# Fitting an antibody to a RelE/ParE family toxin

How can an antibody grip a largely helical surface where acidic side chains and arginines border a hydrophobic patch? It must cover the patch while leaving nearby charges either partnered or in water. The target is a type II toxin-antitoxin system RelE/ParE family toxin from Longimicrobium sp.

Target: MARGLIWTDPVLEDIEELASTLERYSSAYSVTVVRALRKQAERLPLFPFSGRIVPEWGNPAYREVIVFRRYRLIYRLEPEVVIIETVQDTRIPLPGWH

Starting antibody Fv: VH: EVQLQQSGPELVKPGASVKMSCKASGYRLEFYFMHWVKQKPGQGLEWIGYIFTLLELIKYNEKFKGKATLTSDKSSSTAYMELSSLTSEDSAVYYCARDKTMKYWGQGTLVTVSA VL: DIVMTQSPATLSVTPGDRVSLSCRASQSGDNFVHWYRQKSHESPRLLIKYDTTLLSGIPSRFSGSGSGSDFTLSINSVEPEDVGVYYCQNPDPYPRTFGSGTKLEIK

Predicted structure:
């Protein structure tokens, strides 16, 4: 049986913050990024080992997929669930020309 | 600008249901928490629950499970709350409020339950 | 559920006074609060988020402090426009809870 998918309340707040930040530069880009994060997360129950181990945390249960070479979707594997723990943007997007 | 426009006041009888709306403009409804808050006349604020439309996730305060039902329609950019089995204890102003800090508030919907 | 206790219930002041509004969480730990003001017949307005962060457009006479279980909203020189009911909110863990409110009024 495929694993379940759990979004924590903190990661929902991370997604909201990211969307808000990106909308200041481009509403279209914000939509594209957030939808891509959702799509990648929804694949993880079927492909739980597709992400690479998060090197910073020293715990192989934590893995990541990277969206658009910038947005880290960090998840933890449990036997029956994939838990989306954090969404991280390590840099502020440059202002777009609008 | 971000605006939340709530539906008008409701006068309803005990035992009935009421469905109120919160129309969002100036942003994409699906990407933000929409919270609902109850305030009885002359009293404080009580959190009812949230809906996070992007992921179709809903969380309720246990006190309101079975009483309140939260839905949304991203095509019309509108969030809804339905209150069922109304009693006089449900007479209140109900607010919608957007985002994790509840920064943006609607103007409130007054519900009066009267026999 | 975390109970948020606000004191005093009512605070009557003269313009120019420095005031402090107290908010205490029923559980110790890493609590944090948001502060709102509600004027008569209006929706609440967010003033301070995450204990200390002042929202854009809120006058600098407002400040927030505290940690753990005890939090304070301060107004260093009250103006007549500051009347209203002030609520603290504990946003995490769920359910979110609001304090009972402190009514600020001018003598």
């Amino acid at each position: 049986m495929a694993r379940g998918l759990i979004w924590t309340d903190p990661v929902l707040e991370d997604i909201e913050e990211l969307a808000s930040t990106l909308e200041r530069y481009s509403s279209a880009y914000s939509v594209t990024v957030v939808r891509a994060l959702r799509k990648q997360a929804e694949r993880l129950p079927l492909f739980p080992f597709s992400g690479r181990i998060v090197p910073e945390w020293g715990n192989p249960a934590y893995r990541e997929v990277i969206v658009f070479r910038r947005y880290r979707l960090i998840y933890r594997l449990e036997p029956e669930v994939v838990i989306i723990e954090t969404v991280q943007d390590t840099r502020i997007p440059l202002p777009g020309w609008h | 600008e971000v605006q939340l426009q709530q539906s008008g006041p409701e006068l309803v009888k005990p035992g009935a249901s009421v469905k109120m709306s919160c129309k969002a403009s100036g942003y994409r409804l699906e990407f933000y928490f929409m919270h609902w808050v109850k305030q009885k006349p002359g009293q404080g604020l009580e959190w009812i629950g949230y809906i996070f439309t992007l992921l179709e996730l809903i969380k309720y305060n246990e006190k309101f499970k079975g009483k309140a039902t939260l839905t949304s329609d991203k095509s019309s950019s509108t969030a809804y709350m339905e209150l069922s089995s109304l009693t006089s204890e449900d007479s209140a102003v109900y607010y919608c409020a957007r985002d994790k800090t509840m920064k943006y508030w609607g103007q409130g919907t007054l519900v009066t339950v009267s026999a | 559920d975390i109970v948020m206790t606000q004191s005093p219930a009512t605070l009557s002041v003269t313009p120019g006074d420095r005031v402090s509004l107290s908010c205490r969480a029923s559980q110790s730990g890493d609590n944090f609060v948001h502060w709102y003001r509600q004027k008569s017949h209006e929706s609440p307005r967010l003033l301070i988020k995450y204990d200390t962060t002042l929202l854009s457009g809120i006058p600098s006479r407002f400040s927030g402090s505290g940690s753990g279980s005890d939090f304070t909203l301060s107004i260093n020189s009250v103006e007549p426009e500051d009347v209203g009911v002030y609520y603290c909110q504990n946003p995490d863990p769920y359910p979110r809870t609001f304090g009972s409110g402190t009514k600020l009024e001018i003598k």

Every effect comes from comparing modelled complexes, so structures and outcomes are computed, not measured.

Antibody residues are marked HC (heavy chain) or LC (light chain) and numbered sequentially along each chain. Unmarked residues belong to the target. The parent is the best design so far.

## HC p.Phe31Met and LC p.Arg96Thr

Problem: HC Phe31, in CDR-H1, rests against Ala19, Val31 and Val34. LC Arg96, in CDR-L3, forms a salt bridge with Glu13. Which is predicted to bind more strongly, variant or parent?

Solution: The parent, by far. The variant has no reliable pose. Threonine cannot replace the salt bridge, which may contribute.

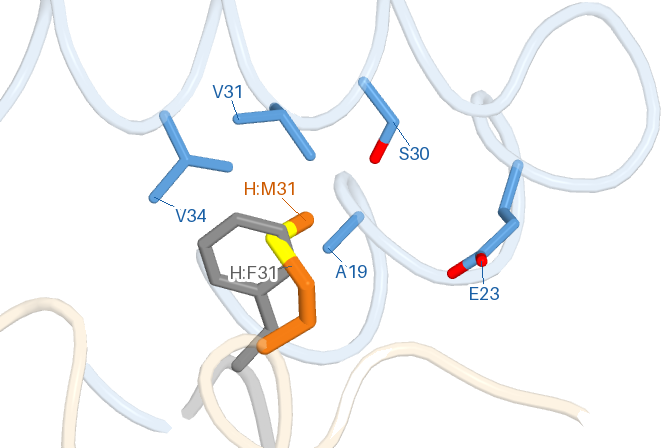
HC p.Phe31Met near Ala19, Val31 and Val34, with the old side chain gray, the new one orange and target residues blue. Throughout, dashed lines are the polar contacts of just the one model drawn; the text goes by what most predictions agree on, which may be fewer bonds.

## HC p.Tyr32Ala, p.Tyr50Asp and p.Leu55Gly

Problem: HC Tyr32 lies against Glu16 and Ser20 and hydrogen-bonds to Glu23. In CDR-H2, HC Tyr50 hydrogen-bonds to Asp9, and HC Leu55 contacts Trp7 and Arg38. Would you regret ordering this variant?

Solution: Probably; predicted binding falls sharply, and placement is uncertain. Smaller side chains likely sacrifice packing, while aspartate could repel Asp9.

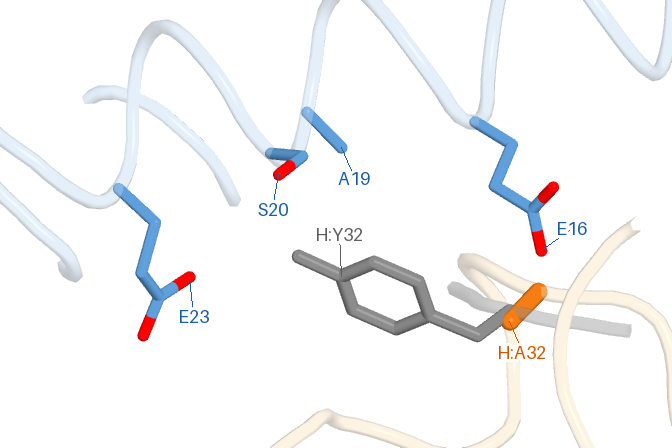
HC p.Tyr32Ala near Glu16, Ser20 and Glu23.

## HC p.Lys59Arg and p.Asp99Asn

Problem: HC Lys59 pairs with Asp9, while HC Asp99, in CDR-H3, sits near the like-charged Glu16. True or false: variant and parent should bind about equally?

Solution: False; the variant is predicted to bind far worse, with no dependable pose. The contacts do not explain why such mild changes fail.

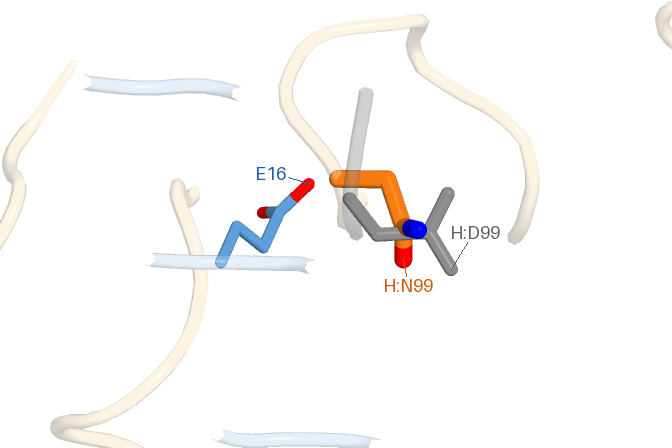
HC p.Asp99Asn near Glu16.

## HC p.Tyr32Val and p.Leu55Tyr

Problem: HC Tyr32 reaches Glu16, Ser20 and Glu23; HC Leu55 meets Trp7 and Arg38. Do these mutations raise predicted binding?

Solution: They lower it greatly, leaving the pose unresolved. Valine cannot hydrogen-bond to Glu23, and tyrosine may fit leucine's space poorly.

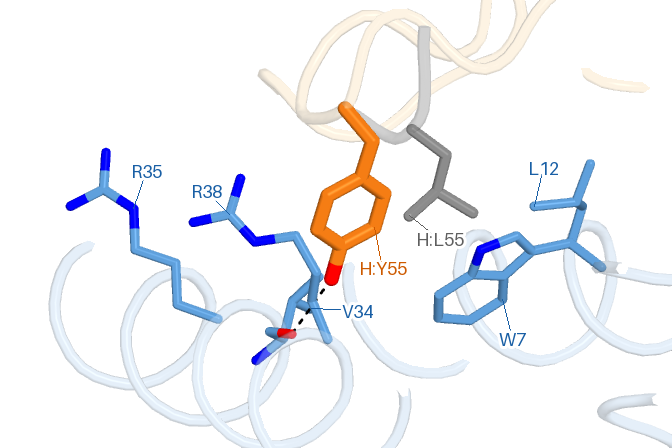
HC p.Leu55Tyr near Trp7 and Arg38.

## HC p.Arg28Thr, HC p.Glu56Gly and LC p.Tyr94Leu

Problem: HC Arg28 touches Val31 near the like-charged Arg35. HC Glu56 grazes Arg38, and LC Tyr94 leans on Asp9. Which ranks higher in predicted binding, variant or parent?

Solution: The variant, which becomes the parent. HC Thr28 hydrogen-bonds to Glu23 through backbone and side chain. HC Gly56 makes no lasting contact, LC Leu94 only brushes Asp9, and LC Arg96 loses its salt bridge. Trading repulsion for hydrogen bonds plausibly helps, though no mutation is tested alone.

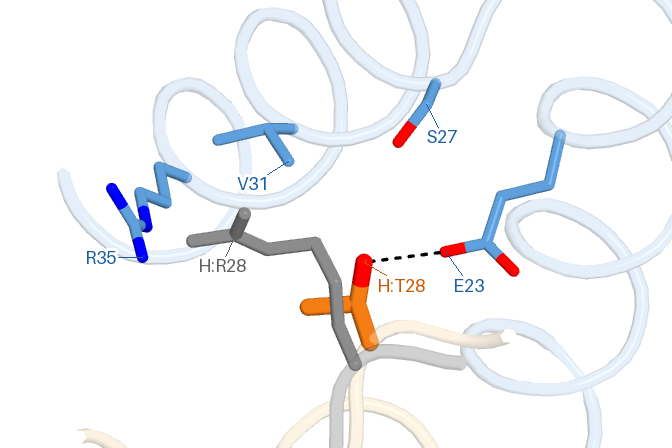
HC p.Arg28Thr near Glu23, Val31 and Arg35.

## HC p.Phe52Leu, p.Leu57Arg and p.Lys100Ser

Problem: HC Phe52 covers Leu12 and Ile15, and HC Leu57 covers Trp7 and Leu12. HC Lys100 contacts Glu13 and Glu16 and pairs with Glu17. Would ordering this variant be a mistake?

Solution: Probably; modelled binding is much weaker. HC Leu52 keeps only Leu12. HC Arg57 gains a salt bridge to Asp9 and a hydrogen bond to Trp7's backbone, and HC Ser100 hydrogen-bonds to Glu16. These may not repay the lost Trp7 packing and Glu17 salt bridge.

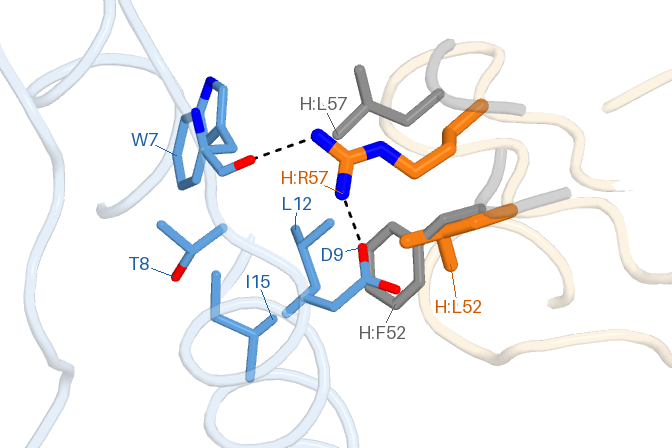
HC p.Leu57Arg and p.Phe52Leu near Trp7, Asp9, Leu12 and Ile15.

## HC p.Phe31Leu and p.Leu54Ser

Problem: HC Phe31 sits against Ala19, Val31 and Val34, and HC Leu54 against Arg38. True or false: predicted binding stays about the same?

Solution: False; it improves, and both mutations carry forward. HC Leu31 keeps the old contacts and adds Ser30, HC Ser54's backbone hydrogen-bonds to Arg38, and HC Glu30 now touches Val31. The smaller side chains may let both loops settle better.

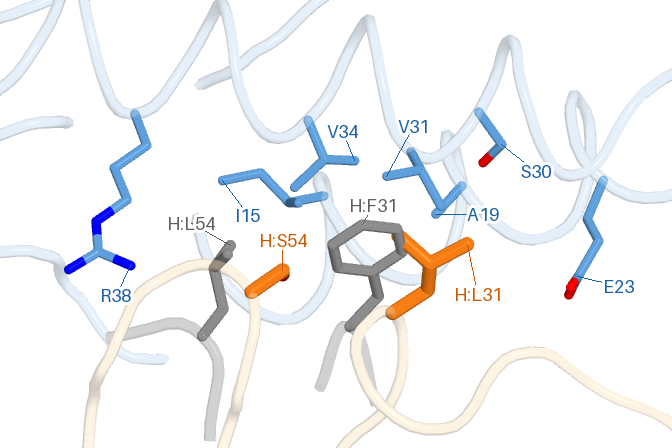
HC p.Phe31Leu and p.Leu54Ser near Ala19, Ser30, Val31, Val34 and Arg38.

## HC p.Thr28Lys and p.Tyr32Lys

Problem: HC Thr28 and HC Tyr32 both hydrogen-bond to Glu23. Do lysines here raise predicted binding?

Solution: No, it drops steeply, and no trustworthy pose emerges. Opposite charge apparently cannot substitute for well-placed hydroxyls and a ring.

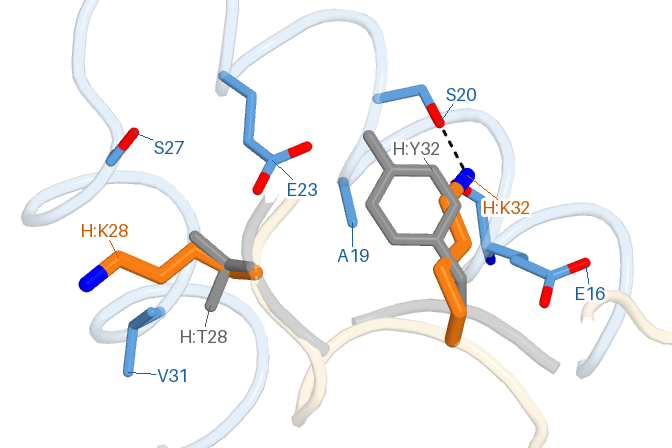
HC p.Tyr32Lys and p.Thr28Lys near Glu16, Ser20 and Glu23.

## HC p.Leu31Phe and p.Tyr32Leu

Problem: HC Leu31 contacts Ala19, Ser30, Val31 and Val34; HC Tyr32 spans Glu16, Ser20 and Glu23. Which should bind more strongly, variant or parent?

Solution: The parent, by a wide predicted margin. HC Phe31 misses Ser30, and HC Leu32 merely skims Glu16. HC Thr28 also loses its bonds to Glu23, suggesting that the loop shifts.

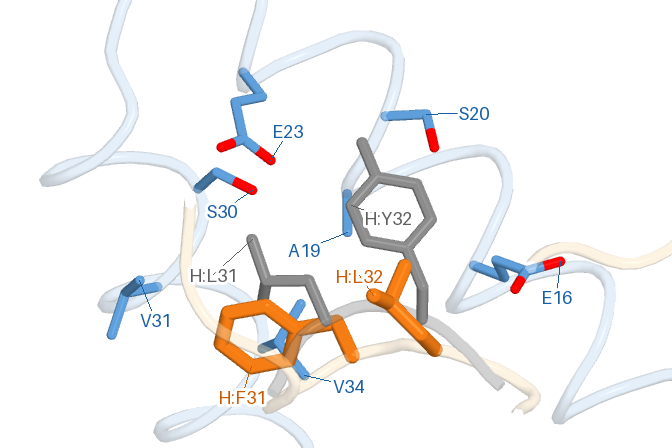
HC p.Leu31Phe and p.Tyr32Leu near Glu16, Glu23, Ser30 and Val31.

## HC p.Tyr32Arg and p.Gly56Phe

Problem: HC Tyr32 lies along Glu16 and Ser20, bonded to Glu23; HC Gly56 scarcely reaches Arg38. Would you regret this order?

Solution: Probably; expected binding is far worse. Yet HC Arg32 touches Glu16, hydrogen-bonds to Ser20 and pairs with Glu23, while HC Phe56 meets Arg38. These contacts leave the loss unexplained.

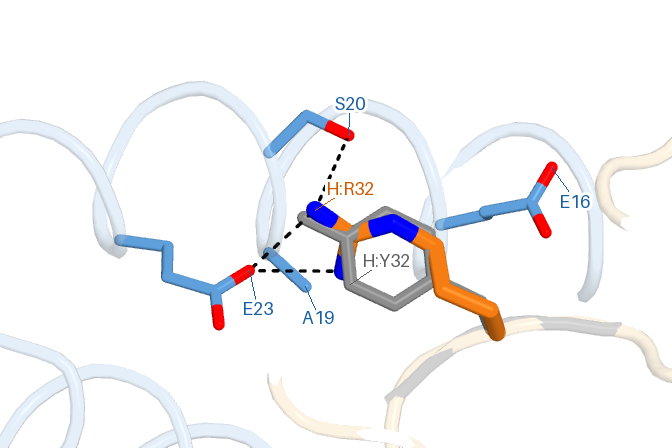
HC p.Tyr32Arg near Glu16, Ser20 and Glu23.

## HC p.Thr53Ile and p.Gly56Asn

Problem: HC Thr53 and HC Gly56 only graze Arg38. True or false: the variant should bind about as well as the parent?

Solution: False; it is predicted to bind much worse. Neither new residue holds a target contact. The cause may lie in CDR-H2's shape, which the contacts cannot show.

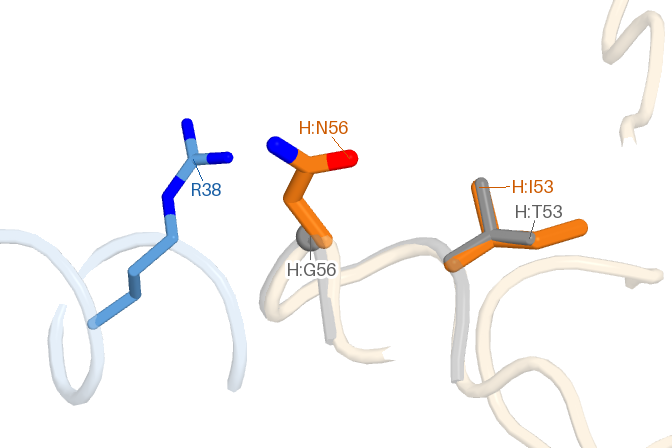
HC p.Gly56Asn and p.Thr53Ile near Arg38.

## HC p.Leu55Asn and p.Asp99Ser

Problem: HC Leu55 nestles against Trp7 and Arg38, and HC Asp99 neighbours Glu16. Does this pair raise predicted binding?

Solution: It lowers it heavily, and the model cannot place the variant reliably. Polar asparagine may suit Trp7 poorly, and removing the like charge brings no rescue.

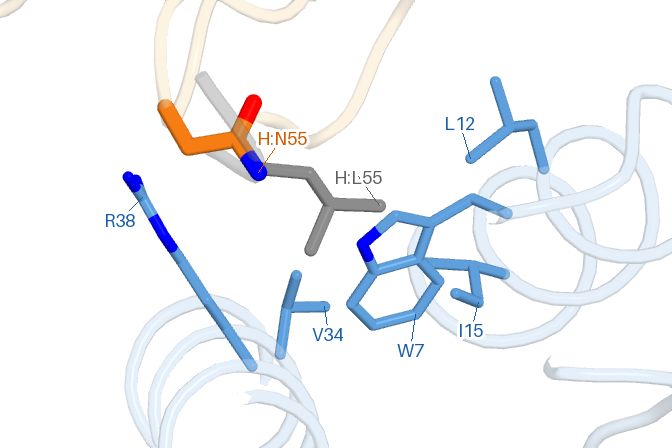
HC p.Leu55Asn near Trp7 and Arg38, with the variant laid onto the parent's pose.

## HC p.Thr28Arg, p.Thr53Tyr and p.Asp99Glu

Problem: HC Thr28 bonds to Glu23, HC Thr53 brushes Arg38, and HC Asp99 lies near Glu16. Which is the stronger predicted binder, variant or parent?

Solution: The parent, by a long way. HC Arg28 touches Ser27 and Val31 but holds Glu23 only through its backbone. HC Tyr53 still just brushes Arg38, and HC Glu99 presses against the like-charged Glu16. HC Glu30 also loses Val31 and a salt bridge to Arg35. Poorer charge pairing likely contributes.

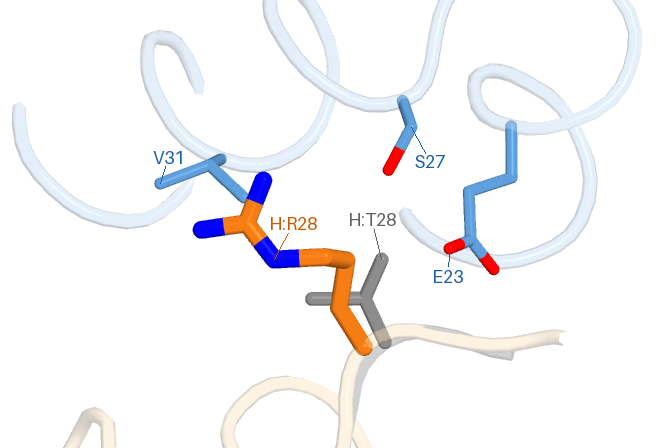
HC p.Thr28Arg near Glu23, Ser27 and Val31.

## HC p.Tyr27Glu and p.Tyr50His

Problem: HC Tyr27 lightly touches Glu23. HC Tyr50 hydrogen-bonds to Asp9 and contacts Leu12. Would this be a regrettable order?

Solution: Probably; computed binding is far weaker, with no settled pose. Glutamate may repel Glu23, and histidine may fall short of Asp9.

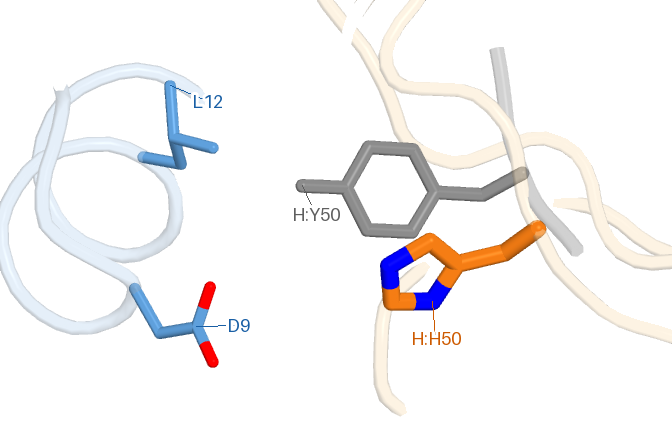
HC p.Tyr50His near Asp9 and Leu12.

## HC p.Phe33Trp and p.Leu57Phe

Problem: HC Phe33 fits against Leu12, Glu13 and Glu16, its backbone bonded to Glu16. HC Leu57 covers Trp7 and Leu12. True or false: predicted binding is about unchanged?

Solution: False; it is far worse, and the pose is doubtful. Larger side chains may overcrowd the space around Leu12.

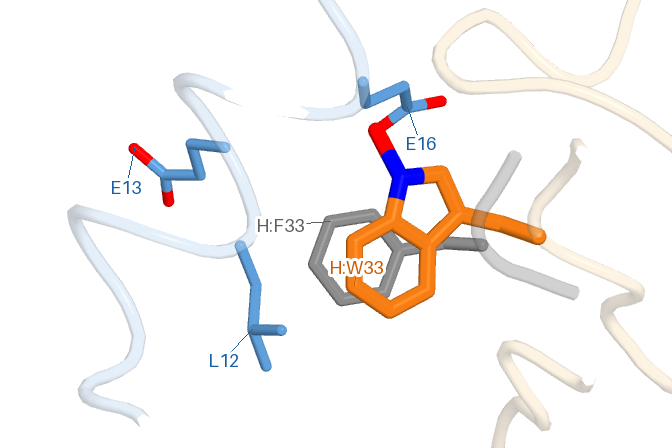
HC p.Phe33Trp near Leu12, Glu13 and Glu16.

## HC p.Phe52Leu and LC p.Asp92Asn

Problem: HC Phe52 now contacts Ile15 and Glu16; LC Asp92 has no persistent contact. Do these mutations raise predicted binding?

Solution: They do, and both are kept. HC Leu52 rests on Leu12, and LC Asn92 grazes Asp9. HC Lys100 regains packing against Glu16, and LC Arg96 its salt bridge to Glu13. Removing a negative charge near this acidic helix may help. HC p.Phe52Leu also appeared in a much weaker variant, so its own effect is unclear.

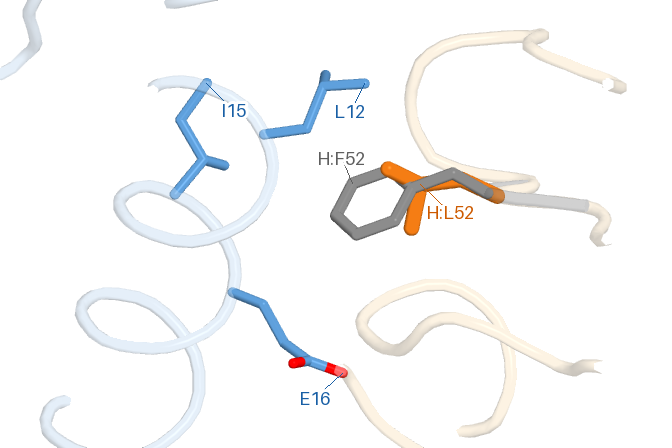
HC p.Phe52Leu near Leu12, Ile15 and Glu16.

## What this target wants

The last variant is the best overall, with a confidently modelled interface and far stronger predicted binding than the start. It carries HC p.Arg28Thr, p.Phe31Leu, p.Phe52Leu, p.Leu54Ser and p.Glu56Gly, plus LC p.Asp92Asn and p.Tyr94Leu.

Final antibody Fv: VH: EVQLQQSGPELVKPGASVKMSCKASGYTLELYFMHWVKQKPGQGLEWIGYILTSLGLIKYNEKFKGKATLTSDKSSSTAYMELSSLTSEDSAVYYCARDKTMKYWGQGTLVTVSA VL: DIVMTQSPATLSVTPGDRVSLSCRASQSGDNFVHWYRQKSHESPRLLIKYDTTLLSGIPSRFSGSGSGSDFTLSINSVEPEDVGVYYCQNPNPLPRTFGSGTKLEIK

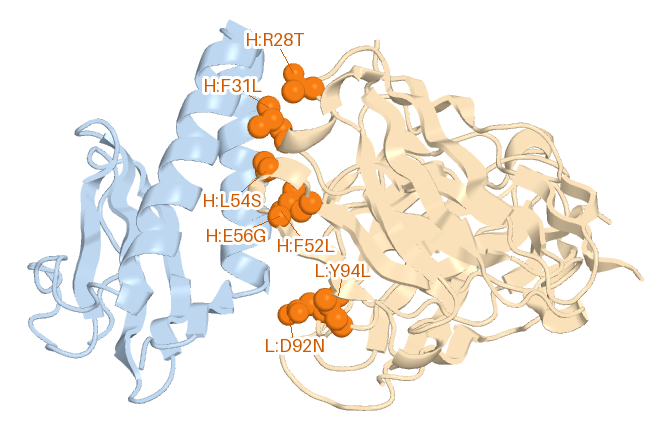
The final complex, with the target pale blue, the antibody pale orange and side chains that differ from the start as orange spheres.

Because mutations came in groups, each preference is an inference. The predictions favor moderately sized hydrophobic side chains: HC Leu31 against Ala19, Val31 and Val34, and HC Phe33, HC Leu52, HC Leu55 and HC Leu57 over the patch formed by Trp7, Leu12 and Ile15. Near Arg38, they favor small residues at HC 54 and HC 56.

Around that patch, they favor hydroxyls at HC Thr28 and HC Tyr32 for Glu23, positive charges at HC Lys100 and LC Arg96 for Glu17 and Glu13, and an acid at HC Glu30 for Arg35.

They argue against extra bulk around Leu12, new acids near Asp9 or Glu23, and adding positive residues just because the surface is acidic. Every variant replacing HC Tyr32, HC Tyr50, HC Thr53, HC Leu55 or HC Asp99 is predicted to bind far worse, so these are best left alone.